# Substitutions in a minibinder against a YfbM family protein

The target was a YfbM family protein from Stomatobaculum.

Target sequence: MGLEASYRNISDGNLKKLKSVYGIEDTCPVGVESKEQEPDIVLDIGKLWELLHFVFTGEGGNKTTGASPLGFAVMGEVVVEGSSELLMYTTKSNIKDIVSALEAFEIEEALKKLNLEACITANLYPGIRSQTDLDGIKPELQTCFDAMKAFYRKILEADTNVIITIS

Starting binder sequence: MELTEKQRRRLERVRELLREYDEKFRRGERDPELLSRLERAFFKLKYGSGFHGSDMEYLAPPIRRYREALERQ

All structures and outcomes described here were predicted computationally, and none was tested experimentally.

## K44W

The modelled interface deteriorated with K44W, in binder helix 2. Lys44 had rested against target Val79 and hydrogen-bonded to the backbone of target Ser83. Tryptophan may have been too bulky for this site, but the variant could not be placed reliably on the target.

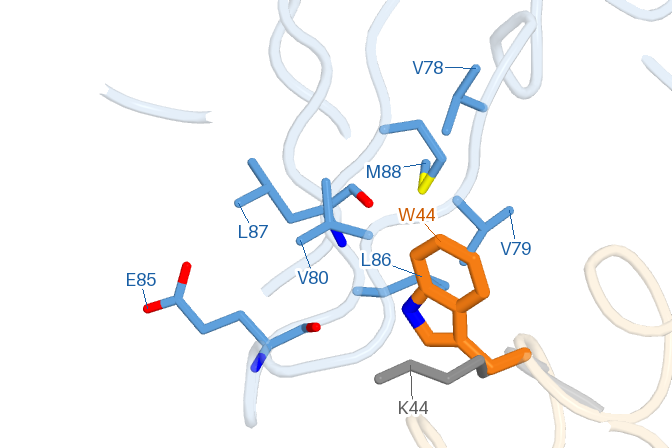
K44W overlaid on the parent's pose, with the old side chain gray, the new one orange and target residues, including Val79 and Leu86, blue. In every panel, a dashed line is a polar contact in that particular model; a bond that most other predictions lack is treated as absent in the text.

## F43Y

F43Y, in helix 2, left the modelled interface essentially unchanged and was not kept. Either ring lay against target Leu3, Trp49 and Tyr125, suggesting that the added hydroxyl contributed little. Elsewhere, binder Glu68 lost its salt bridge to target Arg129.

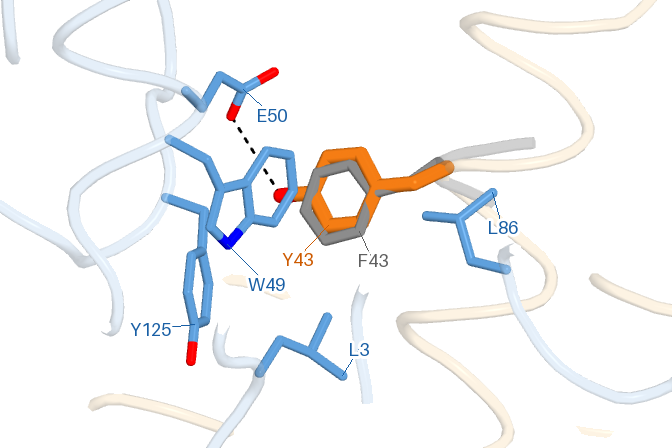
F43Y with target Leu3, Trp49 and Tyr125.

## K44A

With K44A, the modelled interface deteriorated sharply, and no dependable binding arrangement emerged. Alanine lacks the reach and the amino group that lysine had offered target Val79 and Ser83, so the starting design appeared to rely on those contacts.

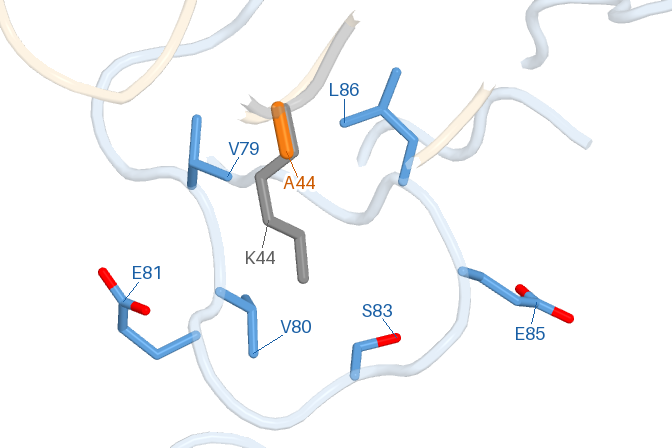
K44A overlaid on the parent's pose, with target Val79, Glu81 and Ser83.

## E57H

The helix 3 substitution E57H made little difference to the modelled interface. Glu57 had only grazed target Thr121, Ala122 and Asn123, whereas histidine hydrogen-bonded to the Thr121 backbone and leaned on Ala122. These contacts brought no evident benefit, and the starting design remained the parent.

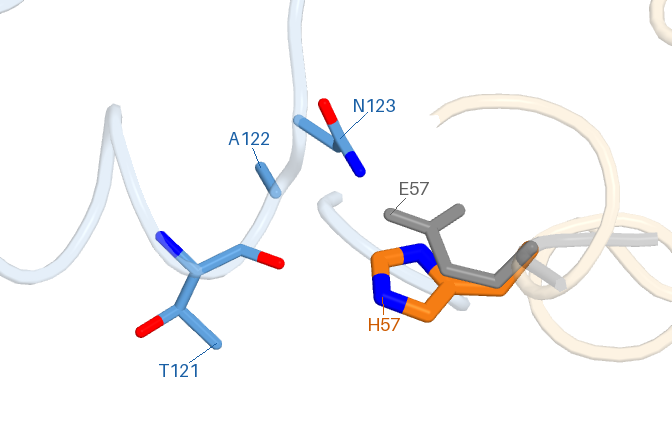
E57H with target Thr121, Ala122 and Asn123.

## R40E/Y47I/F51Y/E68K

The modelled interface deteriorated greatly under R40E/Y47I/F51Y/E68K, leaving the binder's position uncertain. In the parent, Tyr47 of helix 2 had hydrogen-bonded to target Glu50 and packed against target His53 and Met75; isoleucine has neither its ring nor its hydroxyl. The charge reversals may also have made binder residues 40 and 68 repel their former target partners, Glu85 and Arg129. No single cause was isolated.

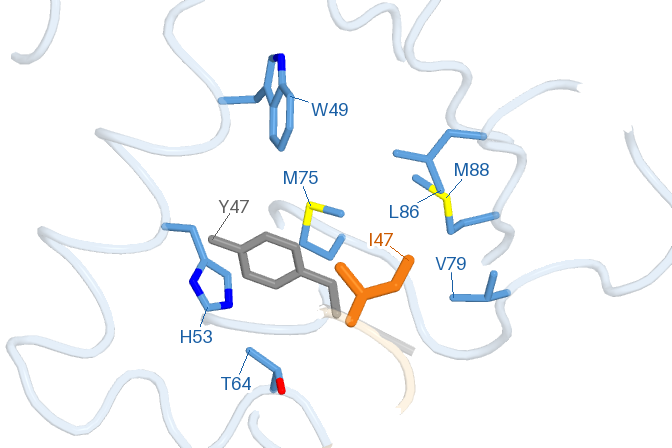
Y47I overlaid on the parent's pose, with target Trp49, His53 and Met75.

## R37E/G50N/H52S/E57D

R37E/G50N/H52S/E57D caused the modelled interface to deteriorate and gave no reliable placement. Binder Arg37 and Gly50 had made no consistent contact, while His52 and Glu57 had only brushed the target. The contacts therefore did not explain the result.

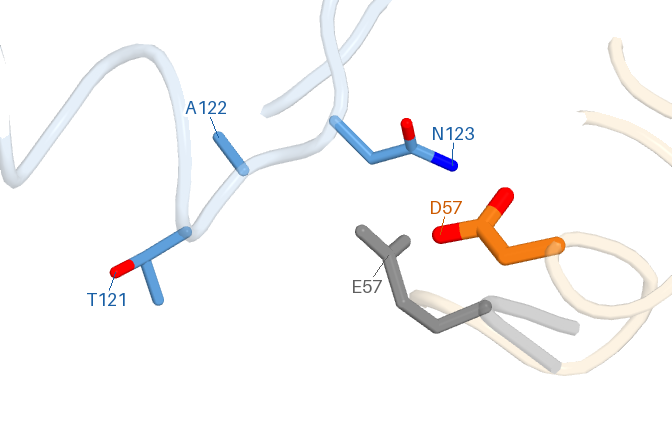
E57D with target Thr121, Ala122 and Asn123.

## R10F

With R10F, in helix 1, the modelled interface improved greatly, and this variant became the parent. Arg10 had formed a salt bridge with target Glu81, against which phenylalanine now packed. Because binder Arg9 also paired with Glu81, a ring covering the glutamate may have been more useful than a second positive charge. Binder Lys46 gained contact with target Gly60, and binder Tyr47 with target Gly61 and Asn62.

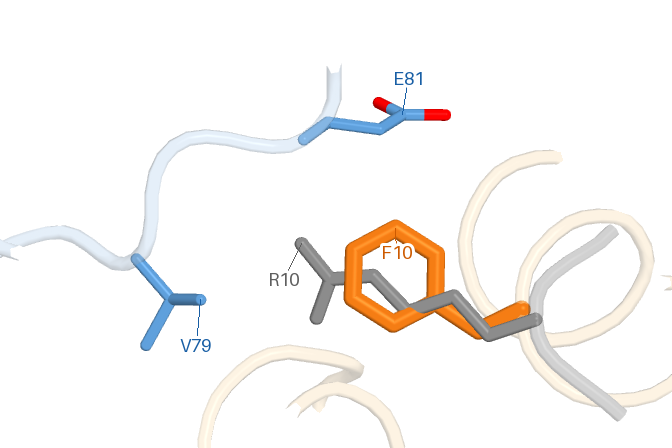
R10F with target Val79 and Glu81.

## K46R/G48W/G53Y/R64Y

In the K46R/G48W/G53Y/R64Y variant, the modelled interface deteriorated. Binder Arg46 preserved the salt bridge to target Glu50, Trp48 spread over target residues including Met75, Val79 and Met88, and Tyr64 lay against target Asn123 and Tyr125. However, binder positions 46 and 53 lost their backbone hydrogen bonds to target Asn62, and binder Lys44 no longer packed against Val79. The added bulk may have displaced more useful contacts than it created.

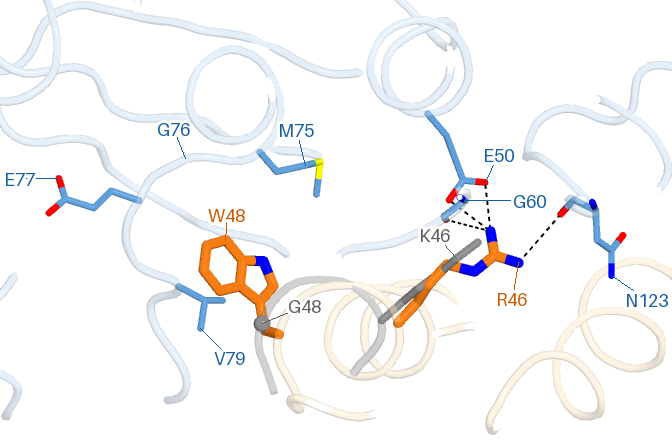
K46R/G48W with target Glu50, Met75, Val79 and Asn123.

## L35F/S36A/F51L/P61N

L35F/S36A/F51L/P61N improved the modelled interface, and all four substitutions were carried forward with R10F. Binder positions 35 and 36 had no persistent target contact before or after. Leu51, in the binder's loop, only skimmed target Thr64, and Asn61 in helix 3 only skimmed target Asn123.

Elsewhere, binder Tyr47 and Arg67 gained packing against target Thr65 and Tyr125, respectively, while contacts with target Gly60 and Gly61 were lost. The benefit may have been indirect and could not be assigned to one substitution.

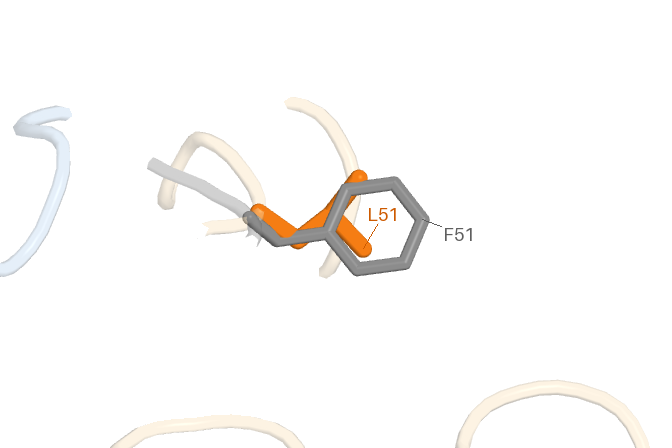
F51L, with no target residue near enough to be drawn.

## F10R/Y47F/E57R/E68D

A large deterioration of the modelled interface followed F10R/Y47F/E57R/E68D. Binder Arg10 regained its salt bridge to target Glu81, but Arg9 lost its own. Phe47 still packed against target His53 and Met75 but could not hydrogen-bond to target Glu50. Binder Arg57 made no lasting contact, and Asp68 kept the pairing with target Arg129. Undoing R10F probably contributed, as the loss of the tyrosine hydroxyl may have.

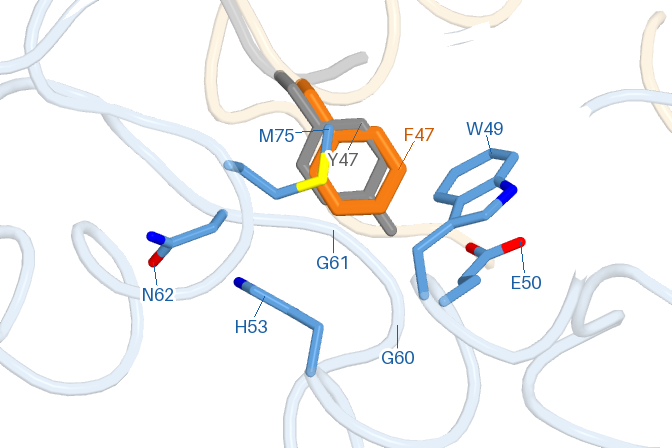
Y47F with target Trp49, Glu50, His53 and Met75.

## K44A in the later parent

Made in this parent, K44A left the modelled interface about the same and was not retained. Lys44 had packed against target Val79 and Leu86 and hydrogen-bonded to target Glu81, Ser83 and Glu85; alanine scarcely reached the two nonpolar residues. New packing of binder Phe10 against Val79 and binder Arg40 against Leu86 may have compensated, which could explain why a substitution so costly in the starting design was now tolerated.

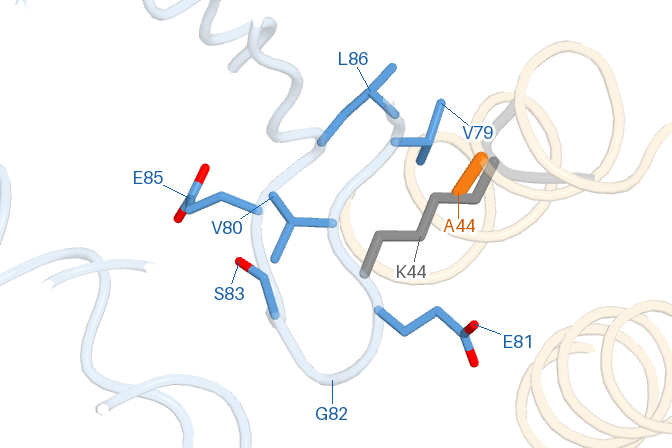
K44A with target Val79, Glu81, Ser83 and Leu86.

## K44I/G48L/G53Y/E68D

The modelled interface deteriorated markedly with K44I/G48L/G53Y/E68D. Binder Ile44 touched target Leu86 without lysine's hydrogen bonds, Leu48 met target Val79 and Met88, and Asp68 still paired with target Arg129. Tyr53 lost the backbone hydrogen bond that glycine had made to target Lys63. Since this parent had tolerated K44A, added bulk at positions 44, 48 or 53 seemed a likelier cause than the loss of lysine alone.

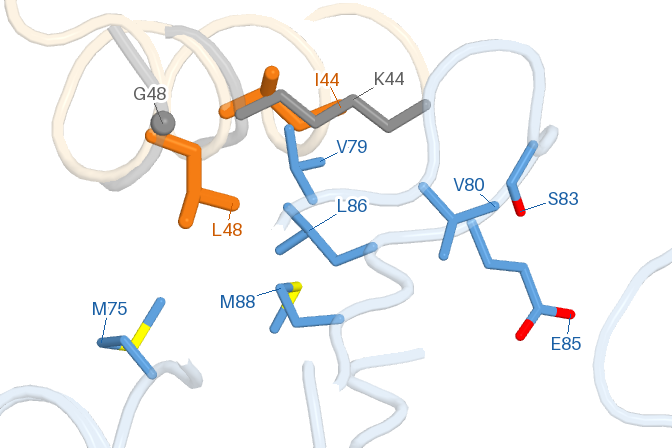
K44I/G48L with target Val79, Leu86 and Met88.

## K6M/E39D/F43V/K44M

After K6M/E39D/F43V/K44M, the modelled interface deteriorated severely, and the binder could not be positioned with confidence. Binder Phe43 had nestled among target Leu3, Trp49, Leu86 and Tyr125, a hydrophobic patch that valine would probably cover poorly. The variant also shortened Glu39, which had touched Leu3, and removed two lysine charges near target Glu81, so the cause remained unresolved.

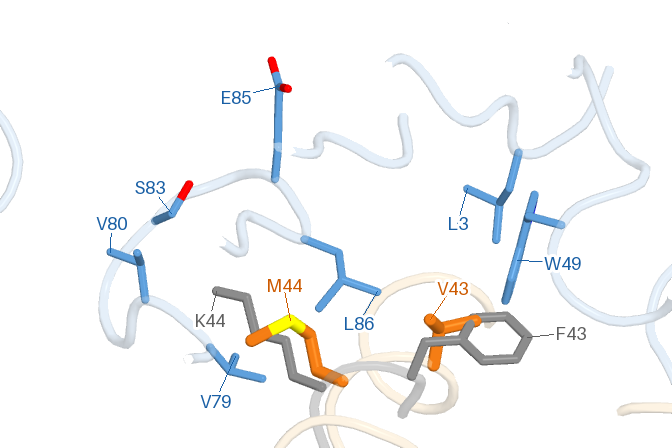
F43V/K44M overlaid on the parent's pose, with target Leu3, Trp49, Val79 and Leu86.

## L51S

The loop substitution L51S made the modelled interface deteriorate. Serine packed against target Thr64, which leucine had only grazed, but binder Tyr47 lost contact with target Thr65 and binder Lys44 lost a hydrogen bond to target Ser83. Position 51 may thus have mattered mainly through the seating of the adjoining helix.

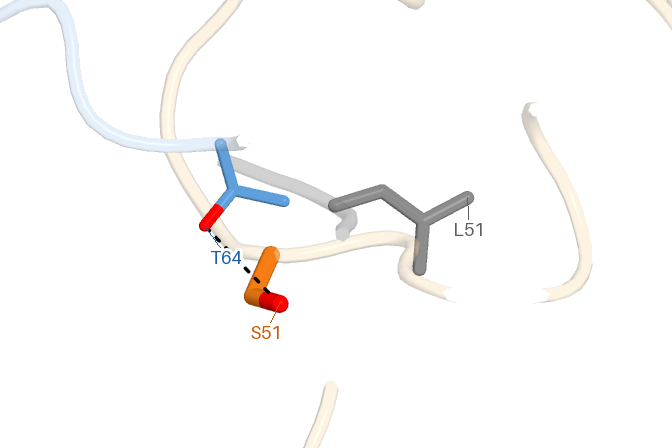
L51S with target Thr64.

## R13K/K44F/Y47M/R64E

For R13K/K44F/Y47M/R64E, the modelled interface deteriorated steeply, with no trustworthy arrangement of the complex. Binder Arg13 had lacked a stable contact, but Lys44, Tyr47 and Arg64 had all made hydrogen bonds, to target residues including Ser83, Glu50 and Asn123, respectively. None of their replacements normally donates a side-chain hydrogen bond, and the losses may have added up.

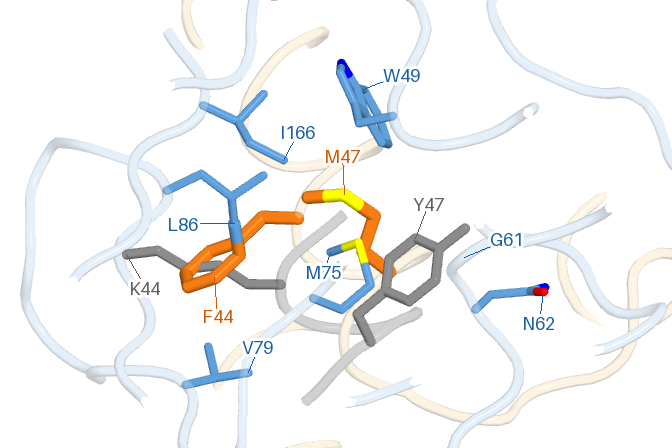
K44F/Y47M overlaid on the parent's pose, with target Trp49, Met75, Val79 and Leu86.

## K44A/Y47Q/R67Q/E68N

K44A/Y47Q/R67Q/E68N brought a large deterioration of the modelled interface and an uncertain binding geometry. K44A alone had been tolerated, which implicated the other substitutions or the combination. These removed the ring of binder Tyr47, the arginine lying against target Tyr125 and the charge paired with target Arg129.

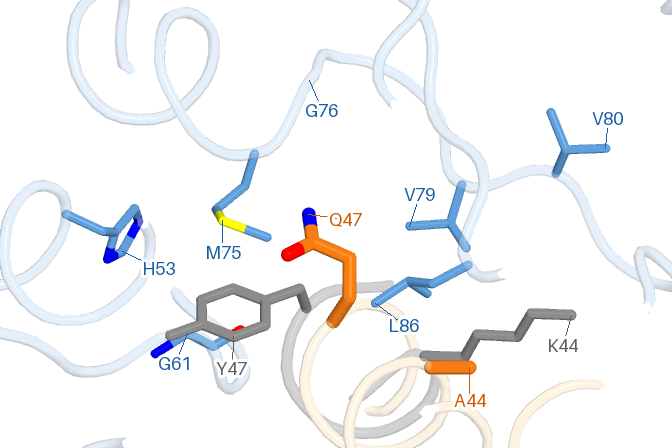
K44A/Y47Q overlaid on the parent's pose, with target His53, Met75, Val79 and Leu86.

## F35L/L51M/H52P/A60G

The modelled interface deteriorated with F35L/L51M/H52P/A60G. Binder His52 had packed against target Asn62 and Lys63 and hydrogen-bonded to the Asn62 backbone, whereas proline made no consistent contact. Binder Arg67 also lost its packing against target Tyr125. The other substituted positions had little or no contact, making H52P a plausible but unproven cause.

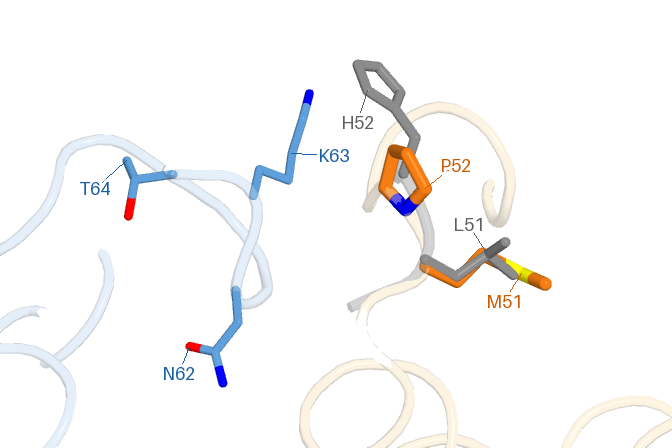
L51M/H52P with target Asn62, Lys63 and Thr64.

## The final design and what the predictions favored

The best design overall carried R10F/L35F/S36A/F51L/P61N. Its modelled interface was confidently predicted and greatly improved over that of the starting design.

Final binder sequence: MELTEKQRRFLERVRELLREYDEKFRRGERDPELFARLERAFFKLKYGSGLHGSDMEYLANPIRRYREALERQ

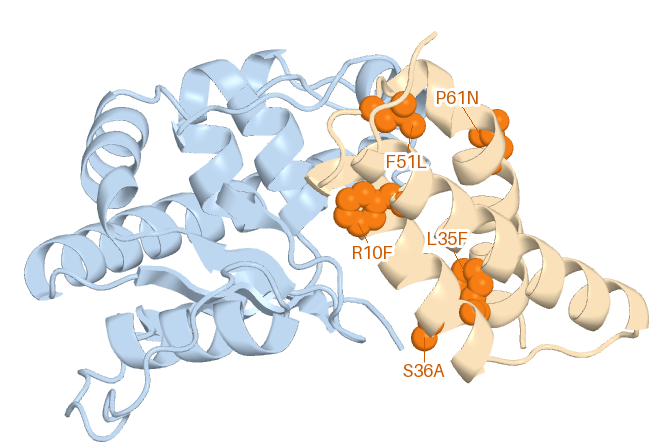
The final complex, with the target pale blue, the binder pale orange and side chains that differ from the start as orange spheres.

The predictions favored an interface centred on binder helix 2. Position 43 suited an aromatic ring, phenylalanine or tyrosine, against target Leu3, Trp49 and Tyr125. Position 47 suited tyrosine, which combined packing on target His53 and Met75 with a hydrogen bond to target Glu50, although it was never substituted alone. Binder Lys46 supplied a positive charge for Glu50, while Arg40 and Lys44 donated hydrogen bonds to the target loop from Glu81 to Glu85. Lysine was the safest choice at position 44, where alanine was tolerated only in the later parent.

In helix 1, the clearest single gain came from phenylalanine at position 10, packed against target Glu81 beside the salt bridge from binder Arg9. Elsewhere, binder His52 and Gly53 held target Asn62 and Lys63, and leucine was preferred to serine at position 51. Binder Arg64, Arg67 and Glu68 met target Asn123, Tyr125 and Arg129, respectively.

The predictions disfavored variants with nonaromatic residues at binder positions 43 or 47, bulky replacements for Gly48 and Gly53, proline at 52, or reversed charges at 40 and 68, although each of these was seen only in combination with other substitutions.